Side chains at a nanobody interface with a Clostridium protein

The target is the putative Se/S carrier protein-like domain-containing protein from Clostridium.

Target sequence: MKFKYLVVLVSNNHSTLLYKNLLRKGCEIDLISAPSNISRGCAKAIRFNESDTAIVVQEIKNNKIIVKGIYRIVNENNSISYVPV

Starting nanobody, numbered sequentially along the chain: QVQLQESGGGLVQPGSSLRLSCAASGFTLGESMMHWVRQAPGKGPEWVSIISGFDGSTNYATSVKGRFSISRDNPSKTLYLQMNSLRPEDSAVYYCARLSVDYDGSGGSAEPLFYRGQGTQVTVSS

This is the structural model for those sequences.
């Protein structure tokens, strides 16, 4: 399944919390290392589908999760880039 | 200021069609990620459809795929949801919604904001 969106977290605690909550809500998601051109170090990101956008935003708000940003994943010419939403 | 106002709901029989409208102001509709979400009594919000502000591509929840169609008319600043072959389980308040993300000046954090209107009631009953 192709994920179309990426949320980049500021802390590992928040990434773990968001990840677990989204799994409980039945979202199909993937936890990855944040792309280096977006965030340095050990930051984490979650890839998610368009259909889960509202749930993801609601969980961020409800749990006061700090994010670096939300990005659309663009795959062109065998190259992946991230466009801020 | 961002404003969204849904209309076009009503009471219909199963198998009927309805077209919902969402009047948008205070932002550029054609550049925005727009959604339809619905909420039935006693249930949480359910995502229905999205139209991308990036390339205009659309997607749908499995429960409505093939029956519902999202579209927009950028000159009139109006988002639409065409609903065909309506079923009793489609009964809900329907909201149009806009996702925006406010980045801080340093770029160290961001706040996602989800704007929606008051909604329009759709009731499918025999």
């Amino acid at each position: 399944m192709k994920f179309k969106y990426l949320v980049v977290l500021v802390s590992n605690n928040h990434s773990t919390l968001l990840y677990k909550n989204l799994l409980r809500k039945g979202c199909e998601i993937d936890l990855i290392s944040a792309p280096s051109n977006i965030s340095r170090g050990c930051a984490k990101a979650i890839r998610f589908n368009e259909s889960d956008t509202a749930i993801v935003v609601q969980e961020i708000k409800n749990n006061k999760i700090i994010v670096k940003g939300i990005y659309r994943i663009v795959n062109e010419n065998n190259s992946i880039s991230y466009v801020p939403v | 200021q961002v404003q969204l106002q849904e209309s076009g709901g009503g009471l219909v029989q199963p198998g009927s069609s309805l077209r919902l409208s969402c009047a948008a102001s205070g932002f550029t509709l054609g550049e925005s990620m727009m959604h339809w979400v619905r909420q039935a009594p006693g249930k949480g919000p359910e995502w229905v459809s999205i139209i991308s502000g990036f390339d205009g591509s659309t997607n749908y929840a499995t429960s409505v795929k093939g029956r519902f169609s999202i579209s927009r008319d950028n000159p009139s600043k109006t988002l639409y949801l065409q609903m065909n072959s309506l079923r009793p389980e489609d009964s809900a308040v329907y909201y149009c919604a806009r996702l925006s993300v406010d980045y801080d000046g340093s770029g160290g954090s961001a706040e996602p904001l989800f704007y929606r209107g008051q909604g329009t009631q759709v009731t499918v009953s025999s």

Nothing here has been measured in a lab; every structure and every effect on binding is a computed prediction.

Problem: Does changing the binder's tyrosine 103 to isoleucine strengthen its hold on the target?

Solution: No, predicted binding gets far weaker. Tyr103, in the CDR3 loop, rests against the target's Gly69 and Pro84 and hydrogen bonds to the backbone of its Ile70. Isoleucine has neither the ring nor the hydroxyl, which may explain why no reliable complex emerges. The starting design remains the incumbent.

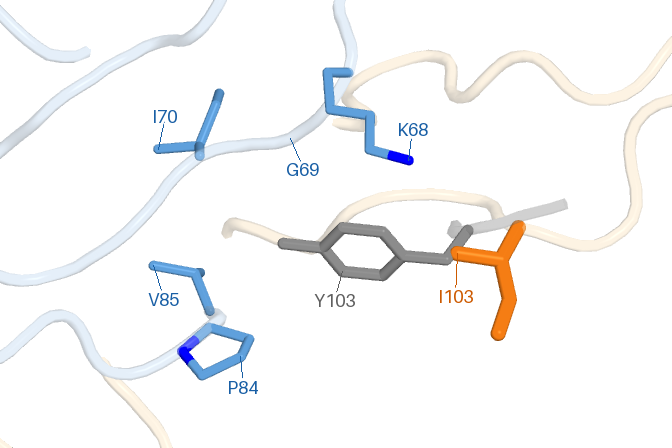
Tyrosine 103 (gray) to isoleucine (orange), with target residues including Gly69, Ile70 and Pro84 in blue. Each close-up shows one of several predicted models, with close polar atoms joined by dashes; the description keeps to bonds found in a majority of the models.

Problem: Would leucine 113 to aspartate make the binder better?

Solution: Probably, yes, and by a large predicted margin. Leu113 in CDR3 has no lasting partner, whereas aspartate forms a salt bridge with the target's Lys61. That charge pairing seems to outweigh the loss of another, between binder Asp55 and target Arg72. This design becomes the incumbent.

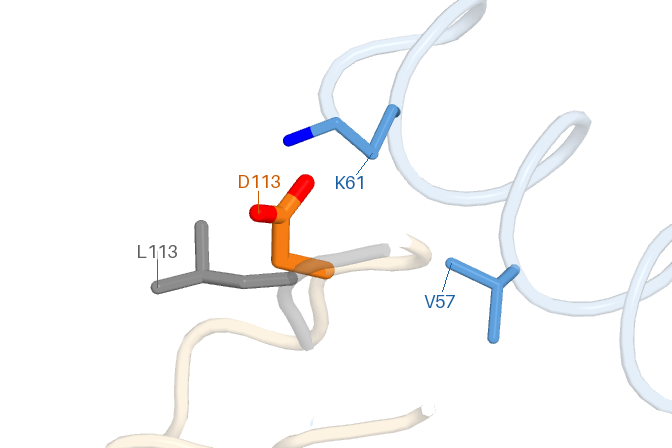
Leucine 113 to aspartate, with the target's Val57 and Lys61.

Problem: After changing the binder's glycine 107 to glutamine, proline 112 to isoleucine and aspartate 113 to tyrosine, does binding go down?

Solution: Yes, it is predicted to drop. Within CDR3, position 107 loses its backbone hydrogen bond to target Lys68, and position 113 loses its salt bridge. Ile112 keeps proline's contacts with target Val57, Ile60 and Ile70, adding Val67 and a backbone hydrogen bond to Lys61. The missing charge is a plausible cause, though it is not isolated here. The incumbent stays.

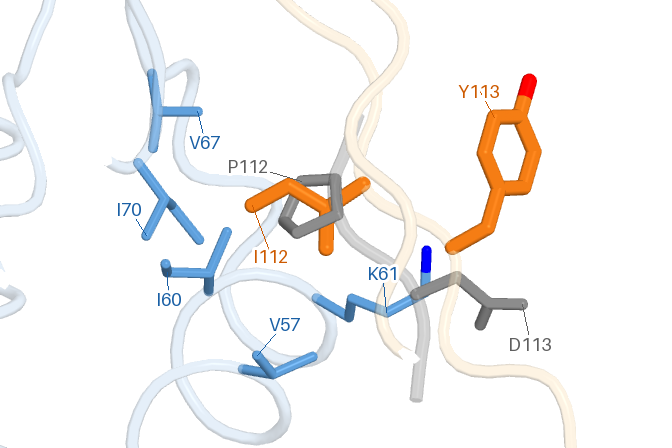
Proline 112 to isoleucine and aspartate 113 to tyrosine, with the target's Val57, Ile60, Lys61, Val67 and Ile70.

Problem: Is it worth changing serine 52 to tyrosine, serine 109 to threonine and phenylalanine 114 to leucine in the binder?

Solution: Probably, yes. A gain in binding is predicted. Both serines only graze the target, while Tyr52 in CDR2 lies against its Arg72 and Thr109 in CDR3 against its Ile66. The smaller Leu114 keeps target Ala54 but loses Val57, and binder Phe54 leaves target Val74 and Val83. The new packing may outweigh these losses, but credit belongs to the set, and all three substitutions carry forward.

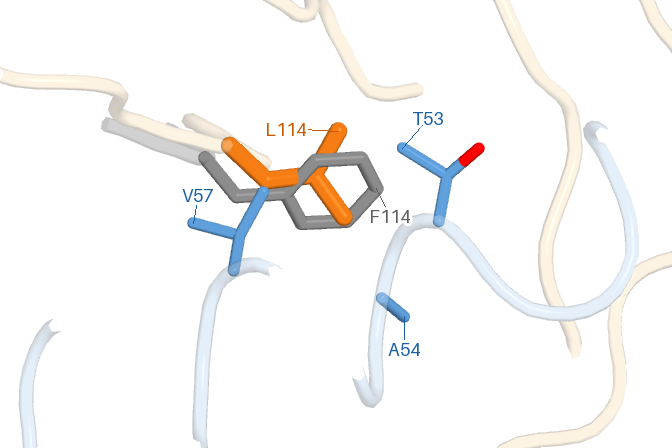
Phenylalanine 114 to leucine, with the target's Thr53, Ala54 and Val57.

Problem: Does changing the binder's leucine 114 to tyrosine improve or worsen binding?

Solution: Neither; the prediction looks neutral. Tyrosine covers Thr53, Ala54 and Val57 on the target's helix, where leucine meets only Ala54. The contacts do not explain why wider coverage brings no gain. The incumbent keeps Leu114.

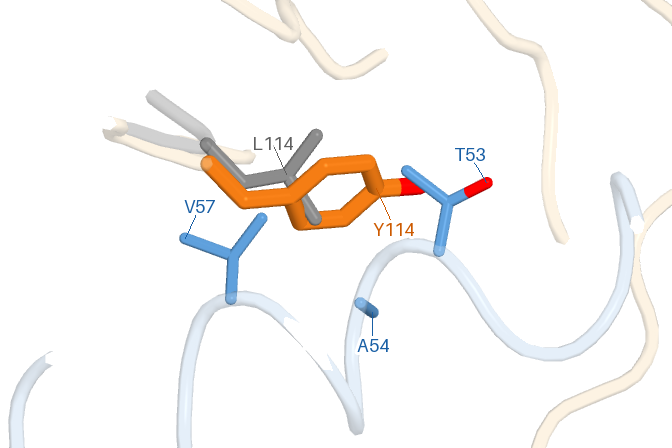
Leucine 114 to tyrosine, with the target's Thr53, Ala54 and Val57.

Problem: Does a binder with isoleucine 50 to leucine, asparagine 59 to aspartate and tyrosine 103 to leucine hold on more tightly?

Solution: Seemingly not; its predicted grip loosens greatly. In the incumbent's CDR2, Ile50 touches target Glu50 and Asn59 hydrogen bonds to it. Asp59 would put like charges together, while Leu103 cannot make tyrosine's side-chain hydrogen bond. Either could hurt, but the design cannot be placed on the target with confidence, and it is dropped.

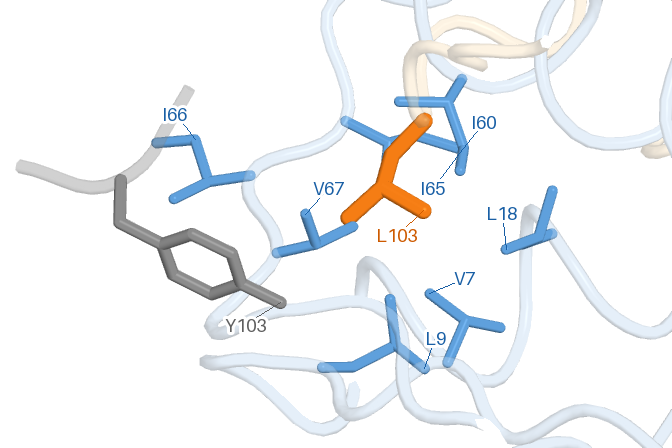
Tyrosine 103 to leucine, overlaid on the incumbent's pose, with target residues including Ile60, Ile65, Ile66 and Val67.

Problem: Do leucine 99 to phenylalanine, tyrosine 103 to leucine and threonine 109 to aspartate strengthen the binder's hold?

Solution: No, computed binding is much weaker. The original CDR3 residues all meet the target: Leu99 at its Thr53 and Val85, Tyr103 around its Ile70, and Thr109 at its Ile66. With no trustworthy new structure, losing Tyr103 is the leading suspect, since replacing it alone is so damaging. The incumbent stands.

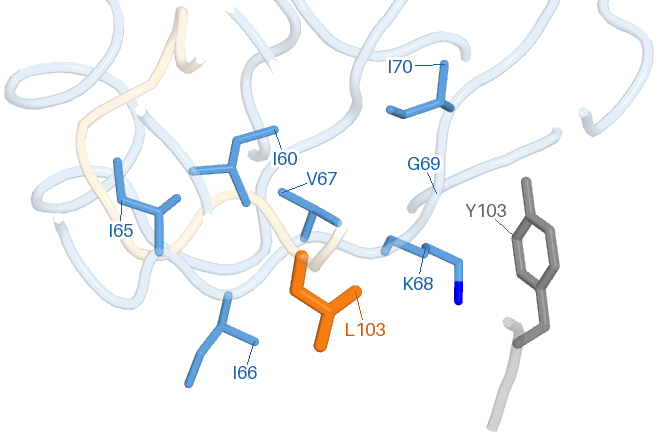
Tyrosine 103 to leucine, overlaid on the incumbent's pose, with the target's Ile60 and Ile65 through Ile70.

Problem: Would phenylalanine 54 to glutamate make the binder better?

Solution: Probably not; the prediction looks worse. Phe54 in CDR2 leans on target Arg72. Glutamate might seem a natural partner for arginine, yet it makes no stable contact, suggesting that a flat ring suits this spot better than an opposite charge. Phe54 stays.

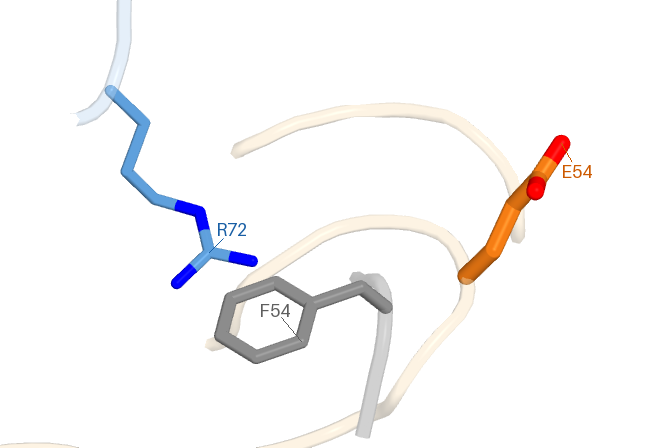
Phenylalanine 54 to glutamate, with the target's Arg72.

Problem: After changing the binder's glycine 107 to tyrosine and alanine 110 to glutamine, does binding go down?

Solution: Yes, it is predicted to fall steeply. These small CDR3 residues hydrogen bond through their backbones, Gly107 to target Lys68 and Ala110 to the backbone of target Val67. Larger side chains may keep the loop from lying so close, though there is no dependable bound structure to check. Neither substitution is kept.

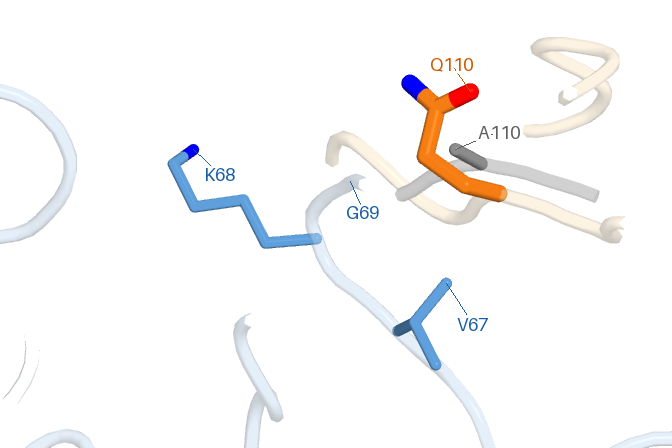
Alanine 110 to glutamine, with the target's Val67, Lys68 and Gly69.

Problem: Are phenylalanine 54 to glutamine and threonine 109 to tryptophan worth making in the binder?

Solution: Probably not; binding is predicted to fall. Gln54 gives up the contact with target Arg72, as glutamate does. Trp109, for all its size, only brushes target Ile66, Val67 and Lys68, where threonine sits against Ile66. Both losses may contribute, and the incumbent is unchanged.

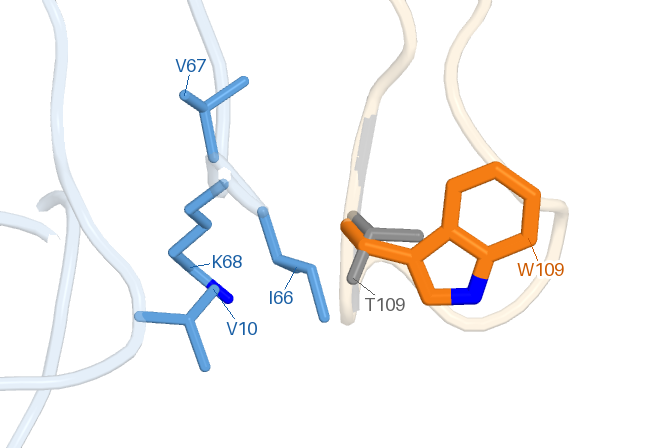
Threonine 109 to tryptophan, with the target's Val10, Ile66, Val67 and Lys68.

Problem: Does changing the binder's tyrosine 103 to valine improve or worsen binding?

Solution: It worsens predicted binding severely. No convincing complex forms, and valine is probably too short to replace the ring against target Gly69 and Pro84. Like isoleucine and leucine, it also has no hydroxyl to offer the backbone of target Ile70. Tyr103 stays.

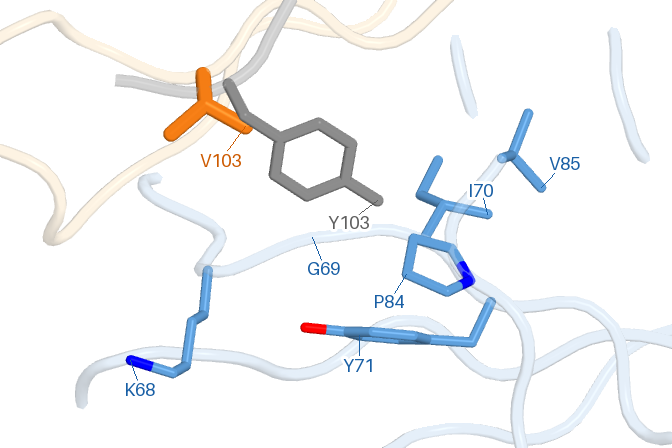
Tyrosine 103 to valine, with target residues including Gly69, Ile70 and Pro84.

Problem: Does a binder with isoleucine 50 to lysine hold on more tightly?

Solution: Seemingly not; its modelled grip loosens. Lysine keeps the packing against target Glu50 and even adds a salt bridge to it, but binder Phe54 comes away from target Arg72. The bridge may not repay that loss or the cost of stripping water from a charged group. The incumbent keeps Ile50.

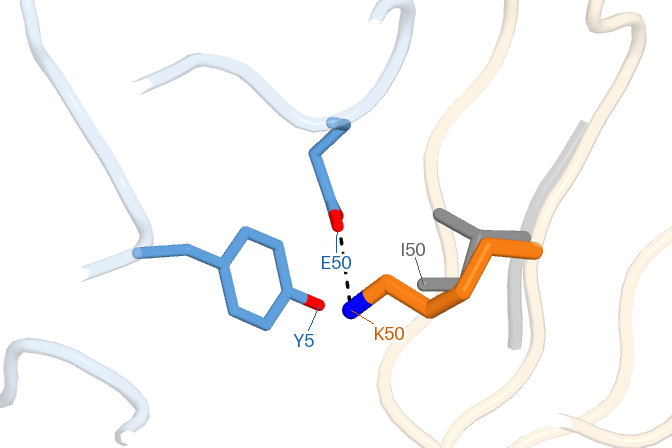
Isoleucine 50 to lysine, with the target's Tyr5 and Glu50.

Problem: Do methionine 33 to aspartate and leucine 114 to phenylalanine strengthen the binder's hold?

Solution: Yes, predicted binding strengthens greatly. In CDR1, Asp33 trades methionine's packing against target Tyr5 and Val85 for a hydrogen bond to Tyr5, which binder Leu99 now touches too. The restored Phe114 extends from target Ala54 to Thr53 and Val57. Similar coverage by tyrosine is neutral, hinting that Asp33 matters, but neither substitution is tested alone. Both enter the new incumbent.

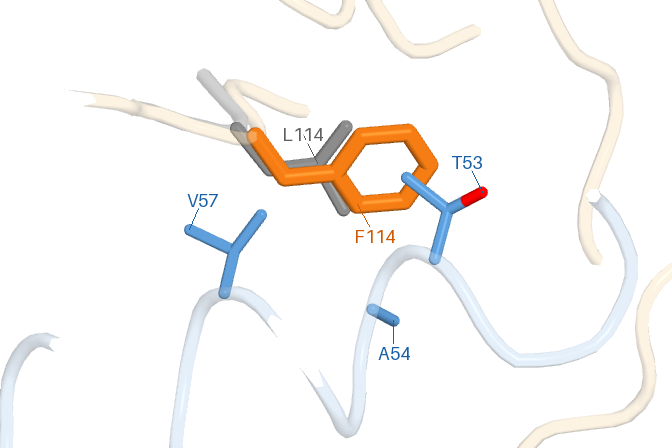
Leucine 114 to phenylalanine, with the target's Thr53, Ala54 and Val57.

Problem: Would glycine 107 to proline make the binder better?

Solution: Probably not; predicted binding looks unchanged. The backbone hydrogen bond to target Lys68 disappears, and proline finds no lasting contact in its place. That bond therefore seems dispensable in this design. With nothing gained, Gly107 stays.

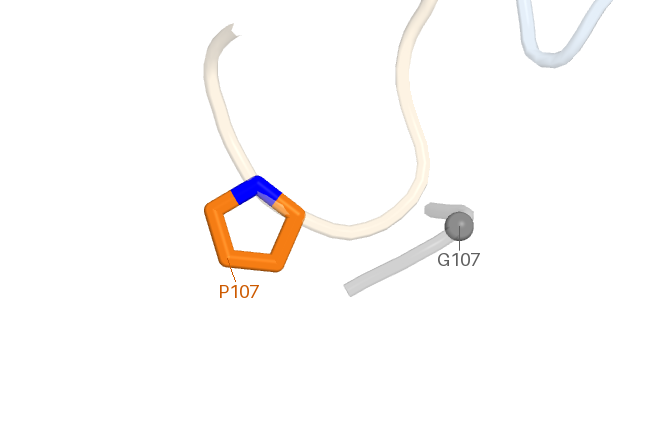
Glycine 107 to proline, with the incumbent overlaid on the new pose and no target residue near enough to draw.

Problem: After changing the binder's tyrosine 52 to alanine and valine 101 to leucine, does binding go down?

Solution: Yes, a decline is predicted. The incumbent's Tyr52 contacts target Tyr5 and Arg72 and hydrogen bonds to Glu50, while alanine merely skims target Lys4. In CDR3, Leu101 keeps target Ile70 but exchanges Val85 for Val67 and Gly69. Binder His35 also shifts from target Thr53 to Tyr5 and Glu50, while binder Leu99 and Tyr103 lose target Val85 and Gly69, respectively. Either substitution could drive this rearrangement, and neither is kept.

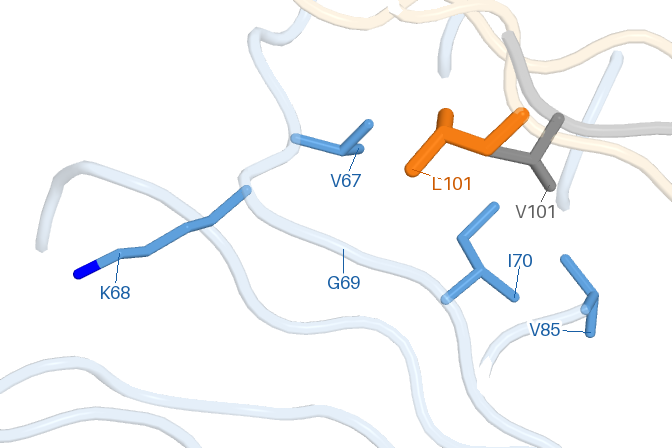
Valine 101 to leucine, with the target's Val67 through Ile70 and Val85.

Problem: Is histidine 35 to valine worth making in the binder?

Solution: Probably not; binding is predicted to fall sharply. His35 in CDR1 sits against target Thr53, and with valine no clear binding arrangement emerges. That modest contact hardly explains so large an effect; histidine may also support the neighboring loops. The incumbent stays.

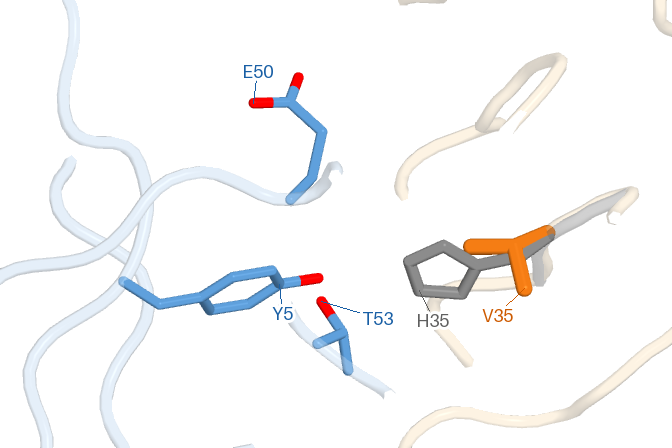
Histidine 35 to valine, overlaid on the incumbent's pose, with the target's Tyr5, Glu50 and Thr53.

The best design overall carries methionine 33 to aspartate, serine 52 to tyrosine, serine 109 to threonine and leucine 113 to aspartate, with position 114 back at phenylalanine. Its interface is confidently modelled, and it is predicted to bind far better than the start.

Final sequence: QVQLQESGGGLVQPGSSLRLSCAASGFTLGESDMHWVRQAPGKGPEWVSIIYGFDGSTNYATSVKGRFSISRDNPSKTLYLQMNSLRPEDSAVYYCARLSVDYDGSGGTAEPDFYRGQGTQVTVSS

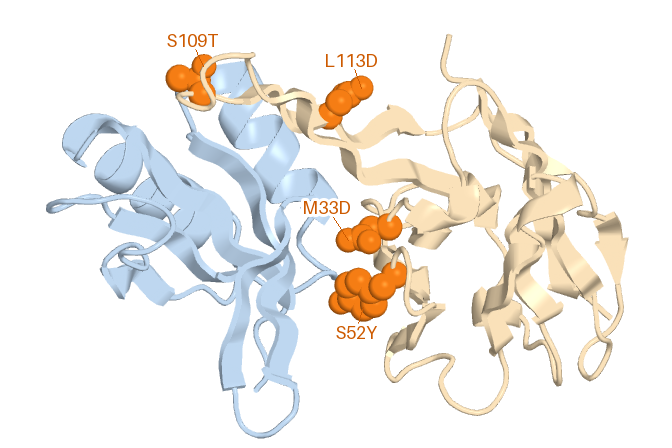
The whole final complex, with the target pale blue, the binder pale orange and side chains that differ from the start as orange spheres.

The predictions favor a binder whose CDR3 carries much of the interface. Tyr103 supplies a ring and a hydrogen bond to the backbone of target Ile70, and Asp113 supplies a negative charge for target Lys61. The binder's nonpolar Leu99, Val101, Pro112 and Phe114 cover the target's helix, Ile70 and Val85, while its compact Thr109 and Ala110 lie along target Ile66 and Val67.

Outside CDR3, they favor keeping His35 and Ile50, with Asp33, Tyr52 and Asn59 offering hydrogen bonds around the target's Tyr5 and Glu50. Support for Asp33, Tyr52 and Thr109 comes only from combined substitutions. Phe54 is preferred to the polar replacements tried, although it has no steady contact in the final complex.

The predictions argue against aliphatic residues at binder position 103, valine at 35, and enlarging 107 and 110 together. They also discourage adding a charge just because its opposite is nearby on the target: that pays at binder position 113, but not at 50 or 54.